# Shaping a minibinder for a Streptomyces peptidoglycan-binding protein

The surface covered by this binder is a patch of helices and loops on a peptidoglycan-binding domain-containing protein from Streptomyces. Two tryptophans lie in the patch, among valine, tyrosine, histidine, asparagine and arginine side chains.

The target sequence, which may be one domain of the protein: MPGEGEEEAVTLSLGSSGPEVRELQRRLEAVWAYHGRINGRFDEEVQEAVARYQSWRYVQDDPEGVYGPTTRRLLEENTPEV

The starting minibinder, with 83 residues and three helices: HHNYSKKKKRLLKEFEKVLKYAEKAYKQAKKEGKDKKLVEMLEIVIMGGFFKLNQLADLLSEKKIERLIKKLKSVIKEVRNSN

Structure prediction before any mutation:
């Protein structure tokens, strides 16, 4: 049954919402890239925080301000206790 | 900027001093081949610390600044104690 049991981490970007965005906000706060509310809304402040983190880690594989696979991997590695 | 308390001014200056010390510790840790993940975390908090200092100072409470200083010192200590 191909495709039904597989889940991939969803790329998050401006306009995303939900528990995955709350987790992202907590991780960005932990690395001091984000100072806003932990409210599960990927707004411009979250977008800027993602871009800052990407700049600090020299991420080139994901679009600027987009929480894609490379950014997620690095941020999760840096924030294991979140 | 404007109406920071005397204590807040002192704490921001201390934060900046610890950040500058962290930069020196980072360079030394790289030379010594310290644990790569810890050295990366130190680099990240240095970058984030200067961001907070230069862009977010108005929003930081005295208590928050104290916590940032404590966290930064803790990361420096972890790096220095690593293999």

Binder helix 2 supplies most of the starting interface, running from E40, beside target R57, to L59, beside target H35. Side chains from all three binder helices meet target W32, which sits in a loop.

All structures and binding outcomes here come from computation rather than measurement. Each variant is made from the best design so far and compared with it, and its mutations are carried forward only if it ranks better.

## E40K/V45M/M47E

In binder helix 2, E40 forms a salt bridge with target R57, while V45 and M47 rest against target W32 and W56, respectively. The variant ranks worse than the start. It has no reliable modelled pose, but lysine may repel R57, and glutamate probably suits a tryptophan ring less well than methionine does.

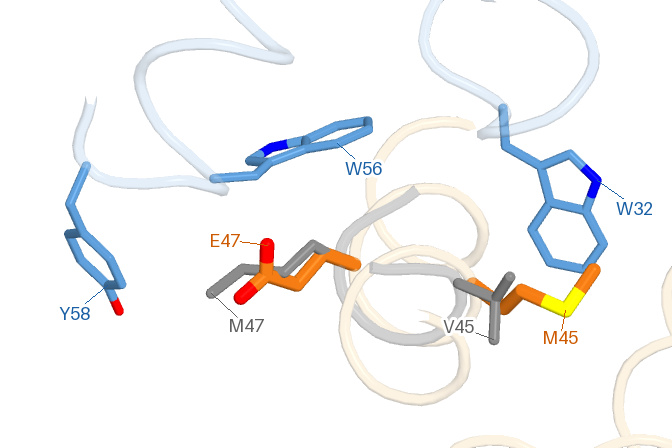
M47E and V45M overlaid on the earlier pose, with old side chains gray, new ones orange, and target W32, W56 and Y58 blue. The close-ups each come from a single predicted structure, whose polar contacts are dashed; the text counts only contacts that most of the models share.

## E40K/L60F

The binder's E40, partner of target R57, changes along with L60, a loop residue with no steady target contact. Predicted affinity falls sharply, and the binder cannot be placed with confidence. Reversing the charge of the salt bridge is the likelier cause, although L60F may contribute.

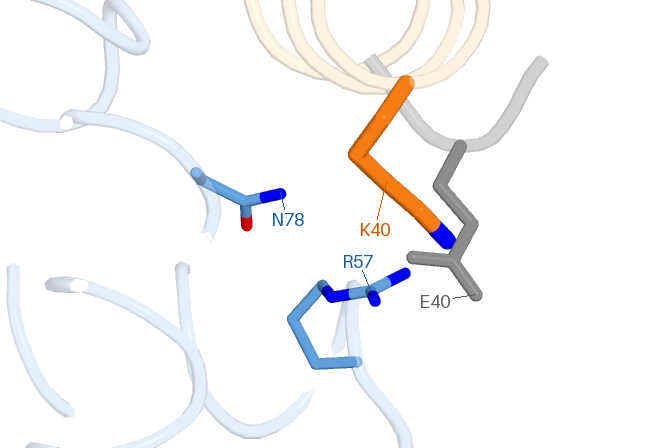
E40K beside target R57 and N78.

## M47N/G48I/F51S

Along binder helix 2, M47 meets target W56, G48 grazes W32 and W56, and F51 lies against R52 and W56. This is a far poorer predicted binder, with an uncertain pose. Small polar residues probably leave W56 uncovered, while isoleucine may crowd the space that glycine leaves open.

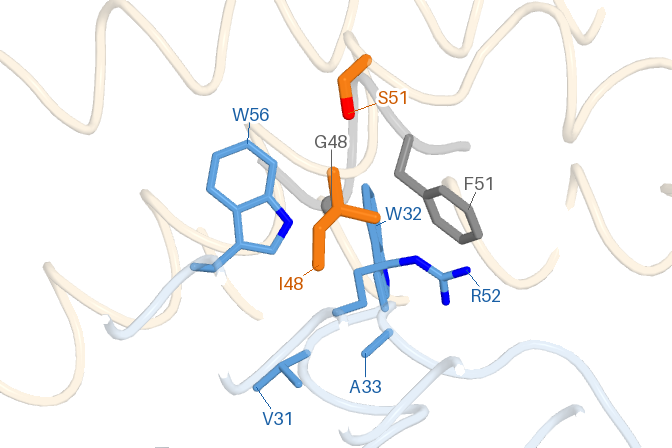
G48I and F51S with target W32, R52 and W56.

## V45M/R67A

Binder V45 touches target W32, whereas R67, in helix 3, makes no lasting contact. The pair is predicted to improve binding and is carried forward. M45 still meets W32, and A67 stays off the interface. Flexible methionine may fit the ring better than valine, but the contacts do not reveal which mutation helps.

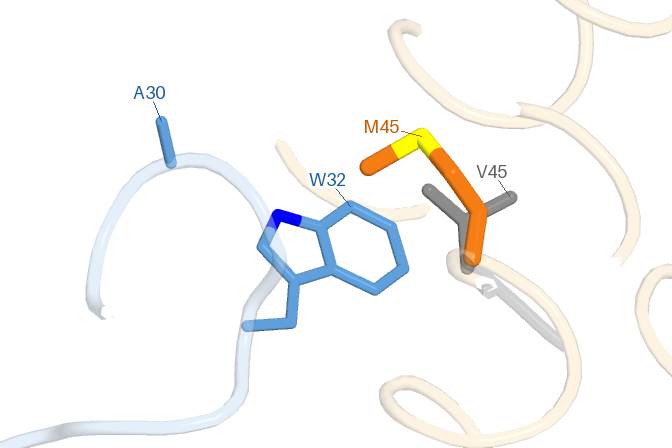
V45M beside target A30 and W32.

## F15Y/I44F

From binder helix 1, F15 reaches target W32, while I44 in helix 2 nestles among target V31, W56, R57 and N78. The variant ranks far worse and yields no dependable pose. Phenylalanine may be too bulky for the recess around position 44, and the tyrosine hydroxyl may be costly to bury.

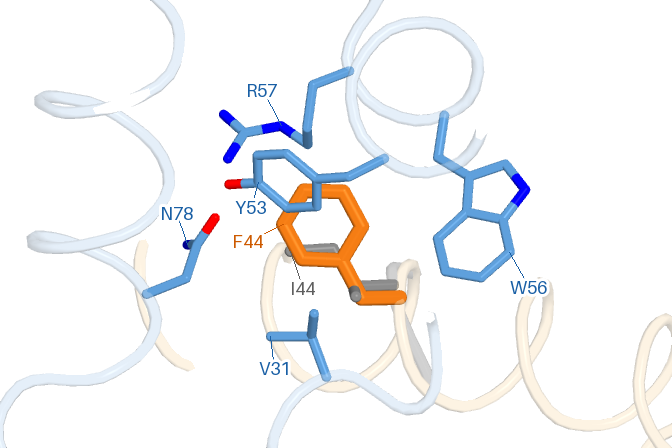
I44F superimposed on the earlier pose, among target V31, Y53, W56, R57 and N78.

## M45I/M47D/K52Q

In helix 2, binder M45 and K52 both lean on target W32, and M47 on W56. These mutations are predicted to impair binding severely. No convincing complex emerges, but M47D is a plausible cause, since it trades a long nonpolar side chain for a short charged one.

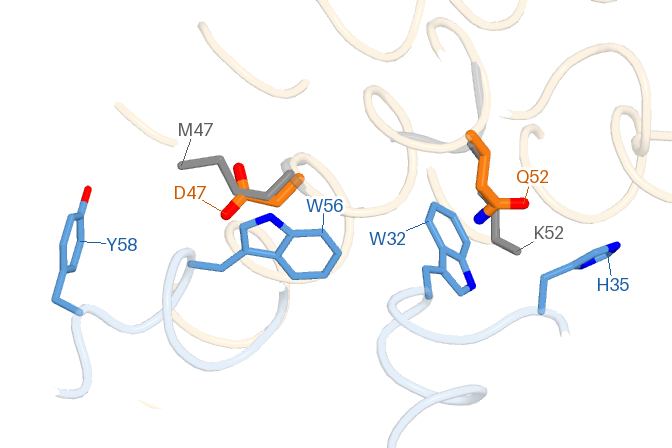
K52Q and M47D on the earlier pose, near target W32, H35, W56 and Y58.

## I44V/K52M/L68Q

Binder I44 contacts target V31, W56, R57 and N78, while K52 and the helix 3 residue L68 border W32. Predicted affinity falls. V44 keeps V31 and R57 and gains Y53, but loses W56 and N78. M52 meets W32 and H35, and Q68 adds a hydrogen bond to its contact with W32. These gains may not repay a less filled recess or the burial of a polar amide.

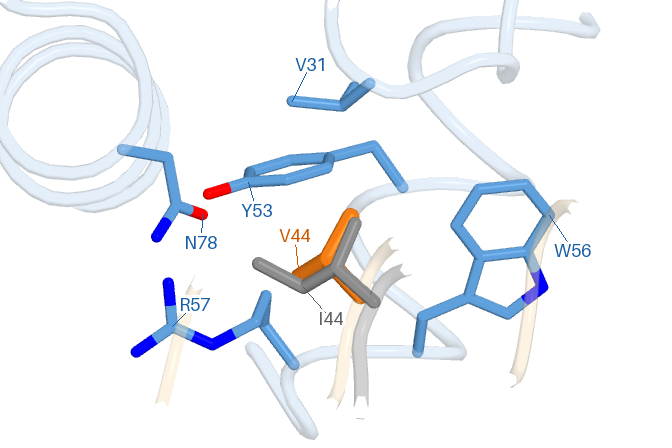
I44V among target V31, Y53, W56, R57 and N78.

## M47E/K52M

Here the mutations replace binder M47, which covers target W56, and K52, which lies along W32. The result is a much poorer predicted binder whose placement is unresolved. An acid at position 47 again accompanies a loss, suggesting that W56 prefers a nonpolar neighbour, though K52M may share the blame.

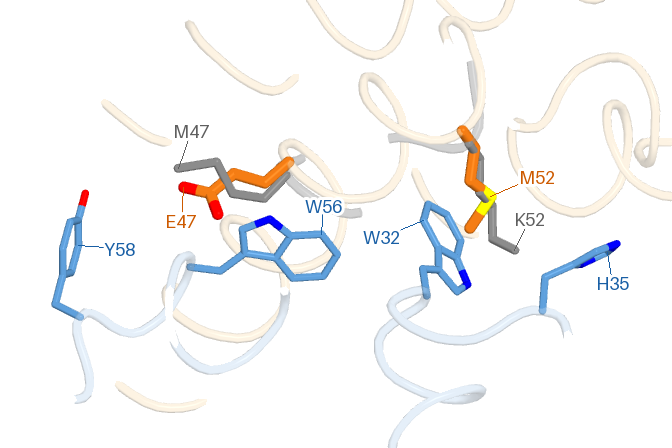
M47E and K52M overlaid on the earlier pose, with target W32, H35, W56 and Y58.

## E40K/I44Q/M47D

On successive turns of binder helix 2, E40 pairs with target R57, I44 fills the recess beside V31, and M47 meets W56. The variant ranks far worse. Its pose is uncertain, probably because a nonpolar stripe turns polar just as the salt bridge is removed.

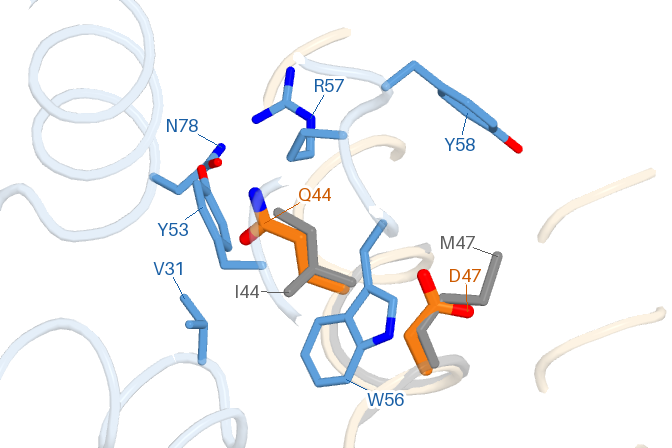
I44Q and M47D on the earlier pose, near target V31, W56, R57 and Y58.

## F15Q/E40H/L72N

Binder F15 sits against target W32, L72 in helix 3 brushes the same residue, and E40 bridges to R57. Predicted binding weakens greatly, with no trustworthy pose. Histidine cannot supply glutamate's negative charge, and the two amides may disturb the binder's own core.

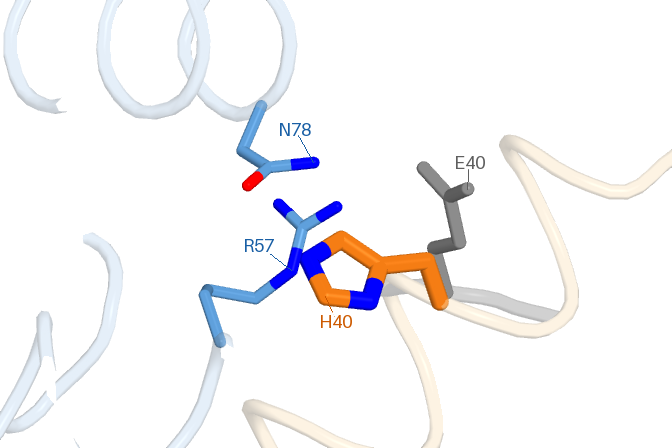
E40H superimposed on the earlier pose, beside target R57 and N78.

## I44H/M47V

Both binder residues touch target W56, and I44 also reaches V31, R57 and N78. Predicted affinity drops steeply, and the binding geometry is left in doubt. A polar ring may fit poorly in place of isoleucine, and valine may be too short to cover W56.

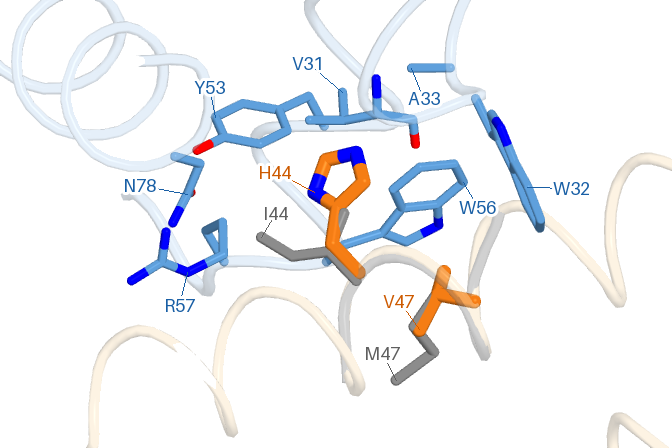
I44H and M47V on the earlier pose, with target V31, W56, R57 and N78.

## Y4W/M41V/M45I

Binder Y4 is a loop residue with no regular target partner; in helix 2, M41 touches target V31 and M45 touches W32. The variant ranks better and becomes the best design so far. W4 remains off the interface, V41 meets N78, I45 spans V31 and W32, and binder I44 gains target Y53. The compact, branched side chains may let the helix settle more snugly.

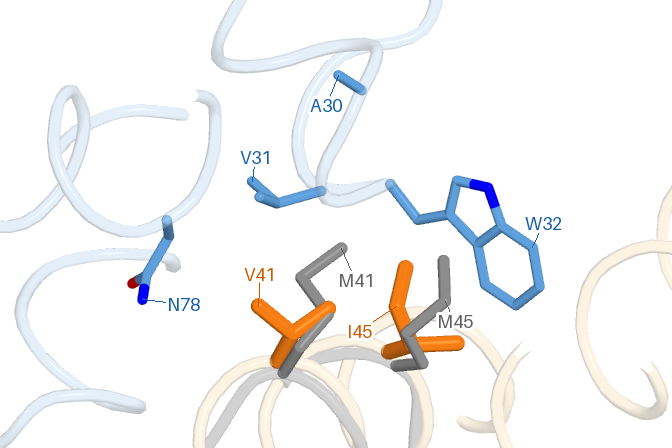
M45I and M41V with target A30, V31, W32 and N78.

## V41M/I45M

Methionine returns in place of binder V41, next to target N78, and I45, against V31 and W32. The change is predicted to impair binding. M45 keeps both partners, but M41 only skims N78, and binder I44 loses Y53. Because W4 is retained, the comparison suggests that the branched pair helps in its own right.

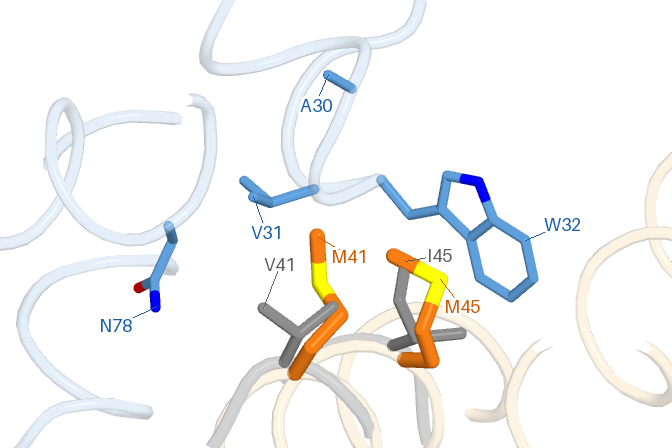
I45M and V41M near target A30, V31, W32 and N78.

## F51S/L56F/K71D

In binder helix 2, F51 covers target R52 and W56, and L56 meets H35; K71 in helix 3 flanks W32. This variant is a far poorer predicted binder. F56 keeps H35 and adds R52, but S51 and D71 make only glancing contacts. Both are probably too short to replace the surface offered by an aromatic ring or lysine's carbon chain.

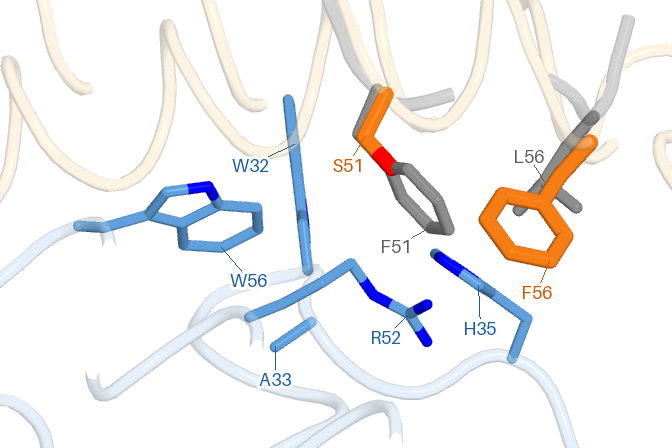
F51S and L56F with target H35, R52 and W56.

## I45L/L56F/L72V

Binder I45 contacts target V31 and W32, L56 rests on H35, and L72 just reaches W32. The variant ranks worse. L45 keeps W32 but loses V31, F56 stays on H35, and V72 engages W32 more fully. Side-chain shape at position 45 may matter, although its effect is not separated from the others.

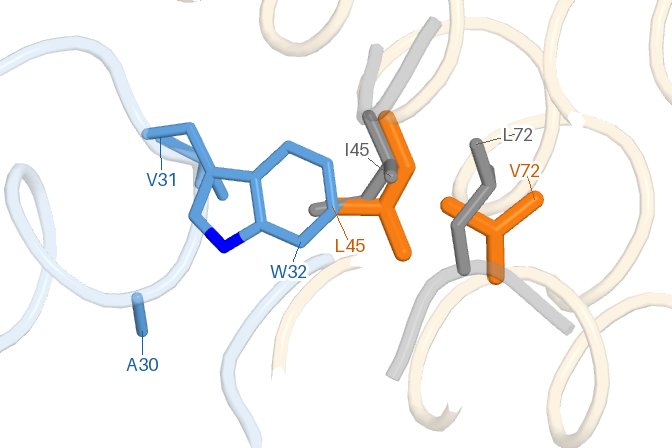
I45L and L72V beside target A30, V31 and W32.

## F15V/G48K/F51Y

The binder's F15 adjoins target W32, G48 lightly touches V31, W32 and W56, and F51 lies over R52 and W56. A large fall in predicted affinity follows, without a well-defined pose. As with G48I, a large side chain at position 48 may hold the helix away from the target, though the other mutations could also contribute.

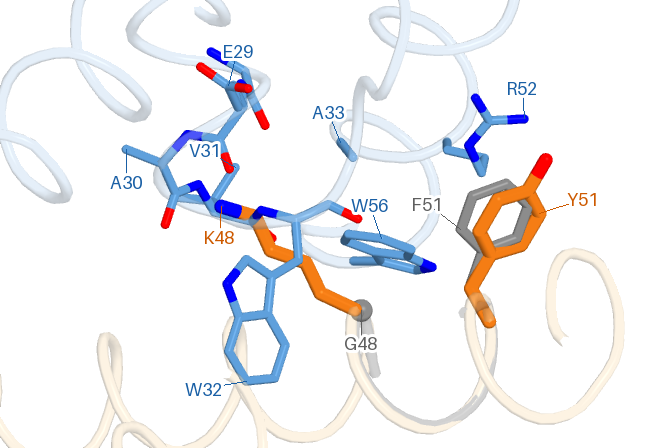
F51Y and G48K overlaid on the earlier pose, near target V31, W32, R52 and W56.

## I45M/K52V/L68R

Binder I45, K52 and L68 all line the space around target W32, and I45 also meets V31. The variant ranks far worse. M45 and R68 still contact W32, but position 45 loses V31, and V52 scarcely reaches W32 or H35. Valine may leave a gap beside the ring, while arginine brings charge into a largely nonpolar site.

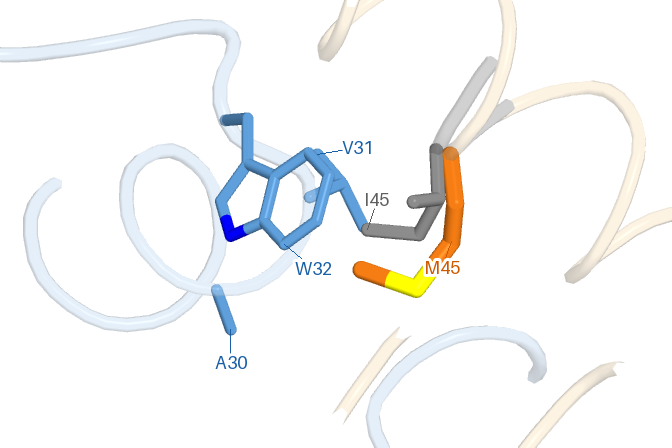
I45M next to target A30, V31 and W32.

## I44E/F51H

At this stage binder I44 touches target V31, Y53, W56, R57 and N78, and F51 touches R52 and W56. The mutations are predicted to impair binding greatly, and no reliable arrangement is found. Burying glutamate probably costs more than any attraction to R57 returns, and histidine is a more polar cover than phenylalanine.

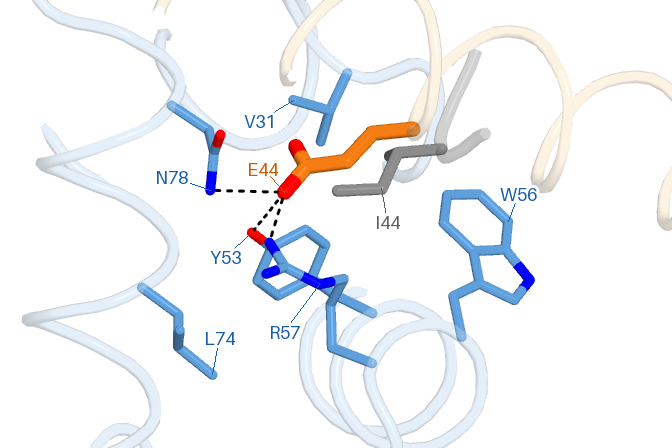
I44E among target V31, Y53, W56, R57 and N78.

## V41M/I45M/F50K

Binder V41 meets target N78, I45 meets V31 and W32, and F50, also in helix 2, has no persistent target contact. Predicted affinity rises, and all three mutations are kept. M41 and M45 hold the same partners, binder I44 loses Y53, and binder E43 gains a hydrogen bond to target Y58.

Since V41M/I45M alone ranks worse, the gain can be credited to F50K in this background. Yet K50 makes no steady contact with the target, so its effect appears indirect, perhaps through a small shift of the helix.

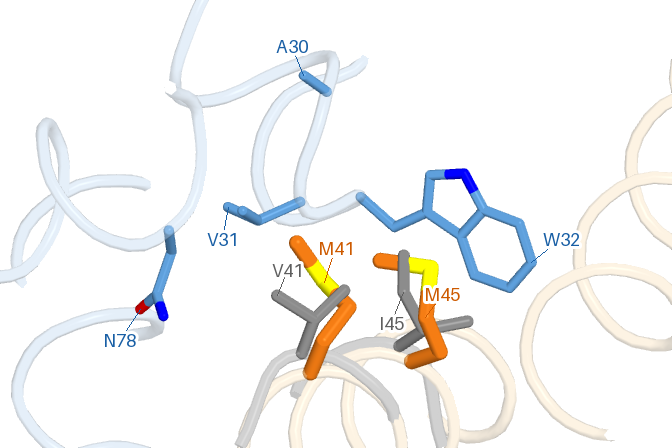
I45M and V41M with target A30, V31, W32 and N78.

## Y4W/V45M/F50K/R67A: the net mutations

The V41M/I45M/F50K variant is the best design overall and ranks far better than the start, from which it differs by Y4W/V45M/F50K/R67A.

Its sequence: HHNWSKKKKRLLKEFEKVLKYAEKAYKQAKKEGKDKKLVEMLEIMIMGGKFKLNQLADLLSEKKIEALIKKLKSVIKEVRNSN

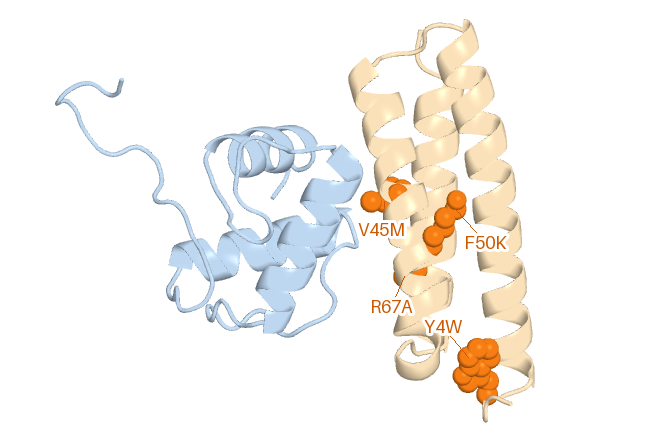
The whole complex, with the target pale blue, the binder pale orange and side chains that differ from the start as orange spheres.

## What this target wants from a binder

The predictions favor nonpolar cover for both target tryptophans. Binder F15, M45 and L68 surround W32, joined by K52 and K71, whose long carbon chains probably serve as packing surface. Methionine and isoleucine both appear at position 45 in improved variants. Target W56 is best served by binder M47 and F51, with the phenylalanine also lying against R52. In the middle of this face, the favored designs keep isoleucine at position 44, among target V31, R57 and N78, and glycine at position 48, where room appears scarce.

Around this centre, the predictions favor binder E40 opposite target R57, L56 against H35, and valine or methionine at position 41 near N78. The best design also has E43 hydrogen-bonded to target Y58, and lysine in place of phenylalanine at position 50, outside the direct interface.

The changes to avoid are a positive charge at binder position 40, polar or aromatic residues at 44, acidic or short ones at 47, bulk at 48, polar replacements at 51, and added polarity at 15 or 68. Each is tested only alongside other mutations, so these warnings are firmest where the predicted loss recurs in different combinations.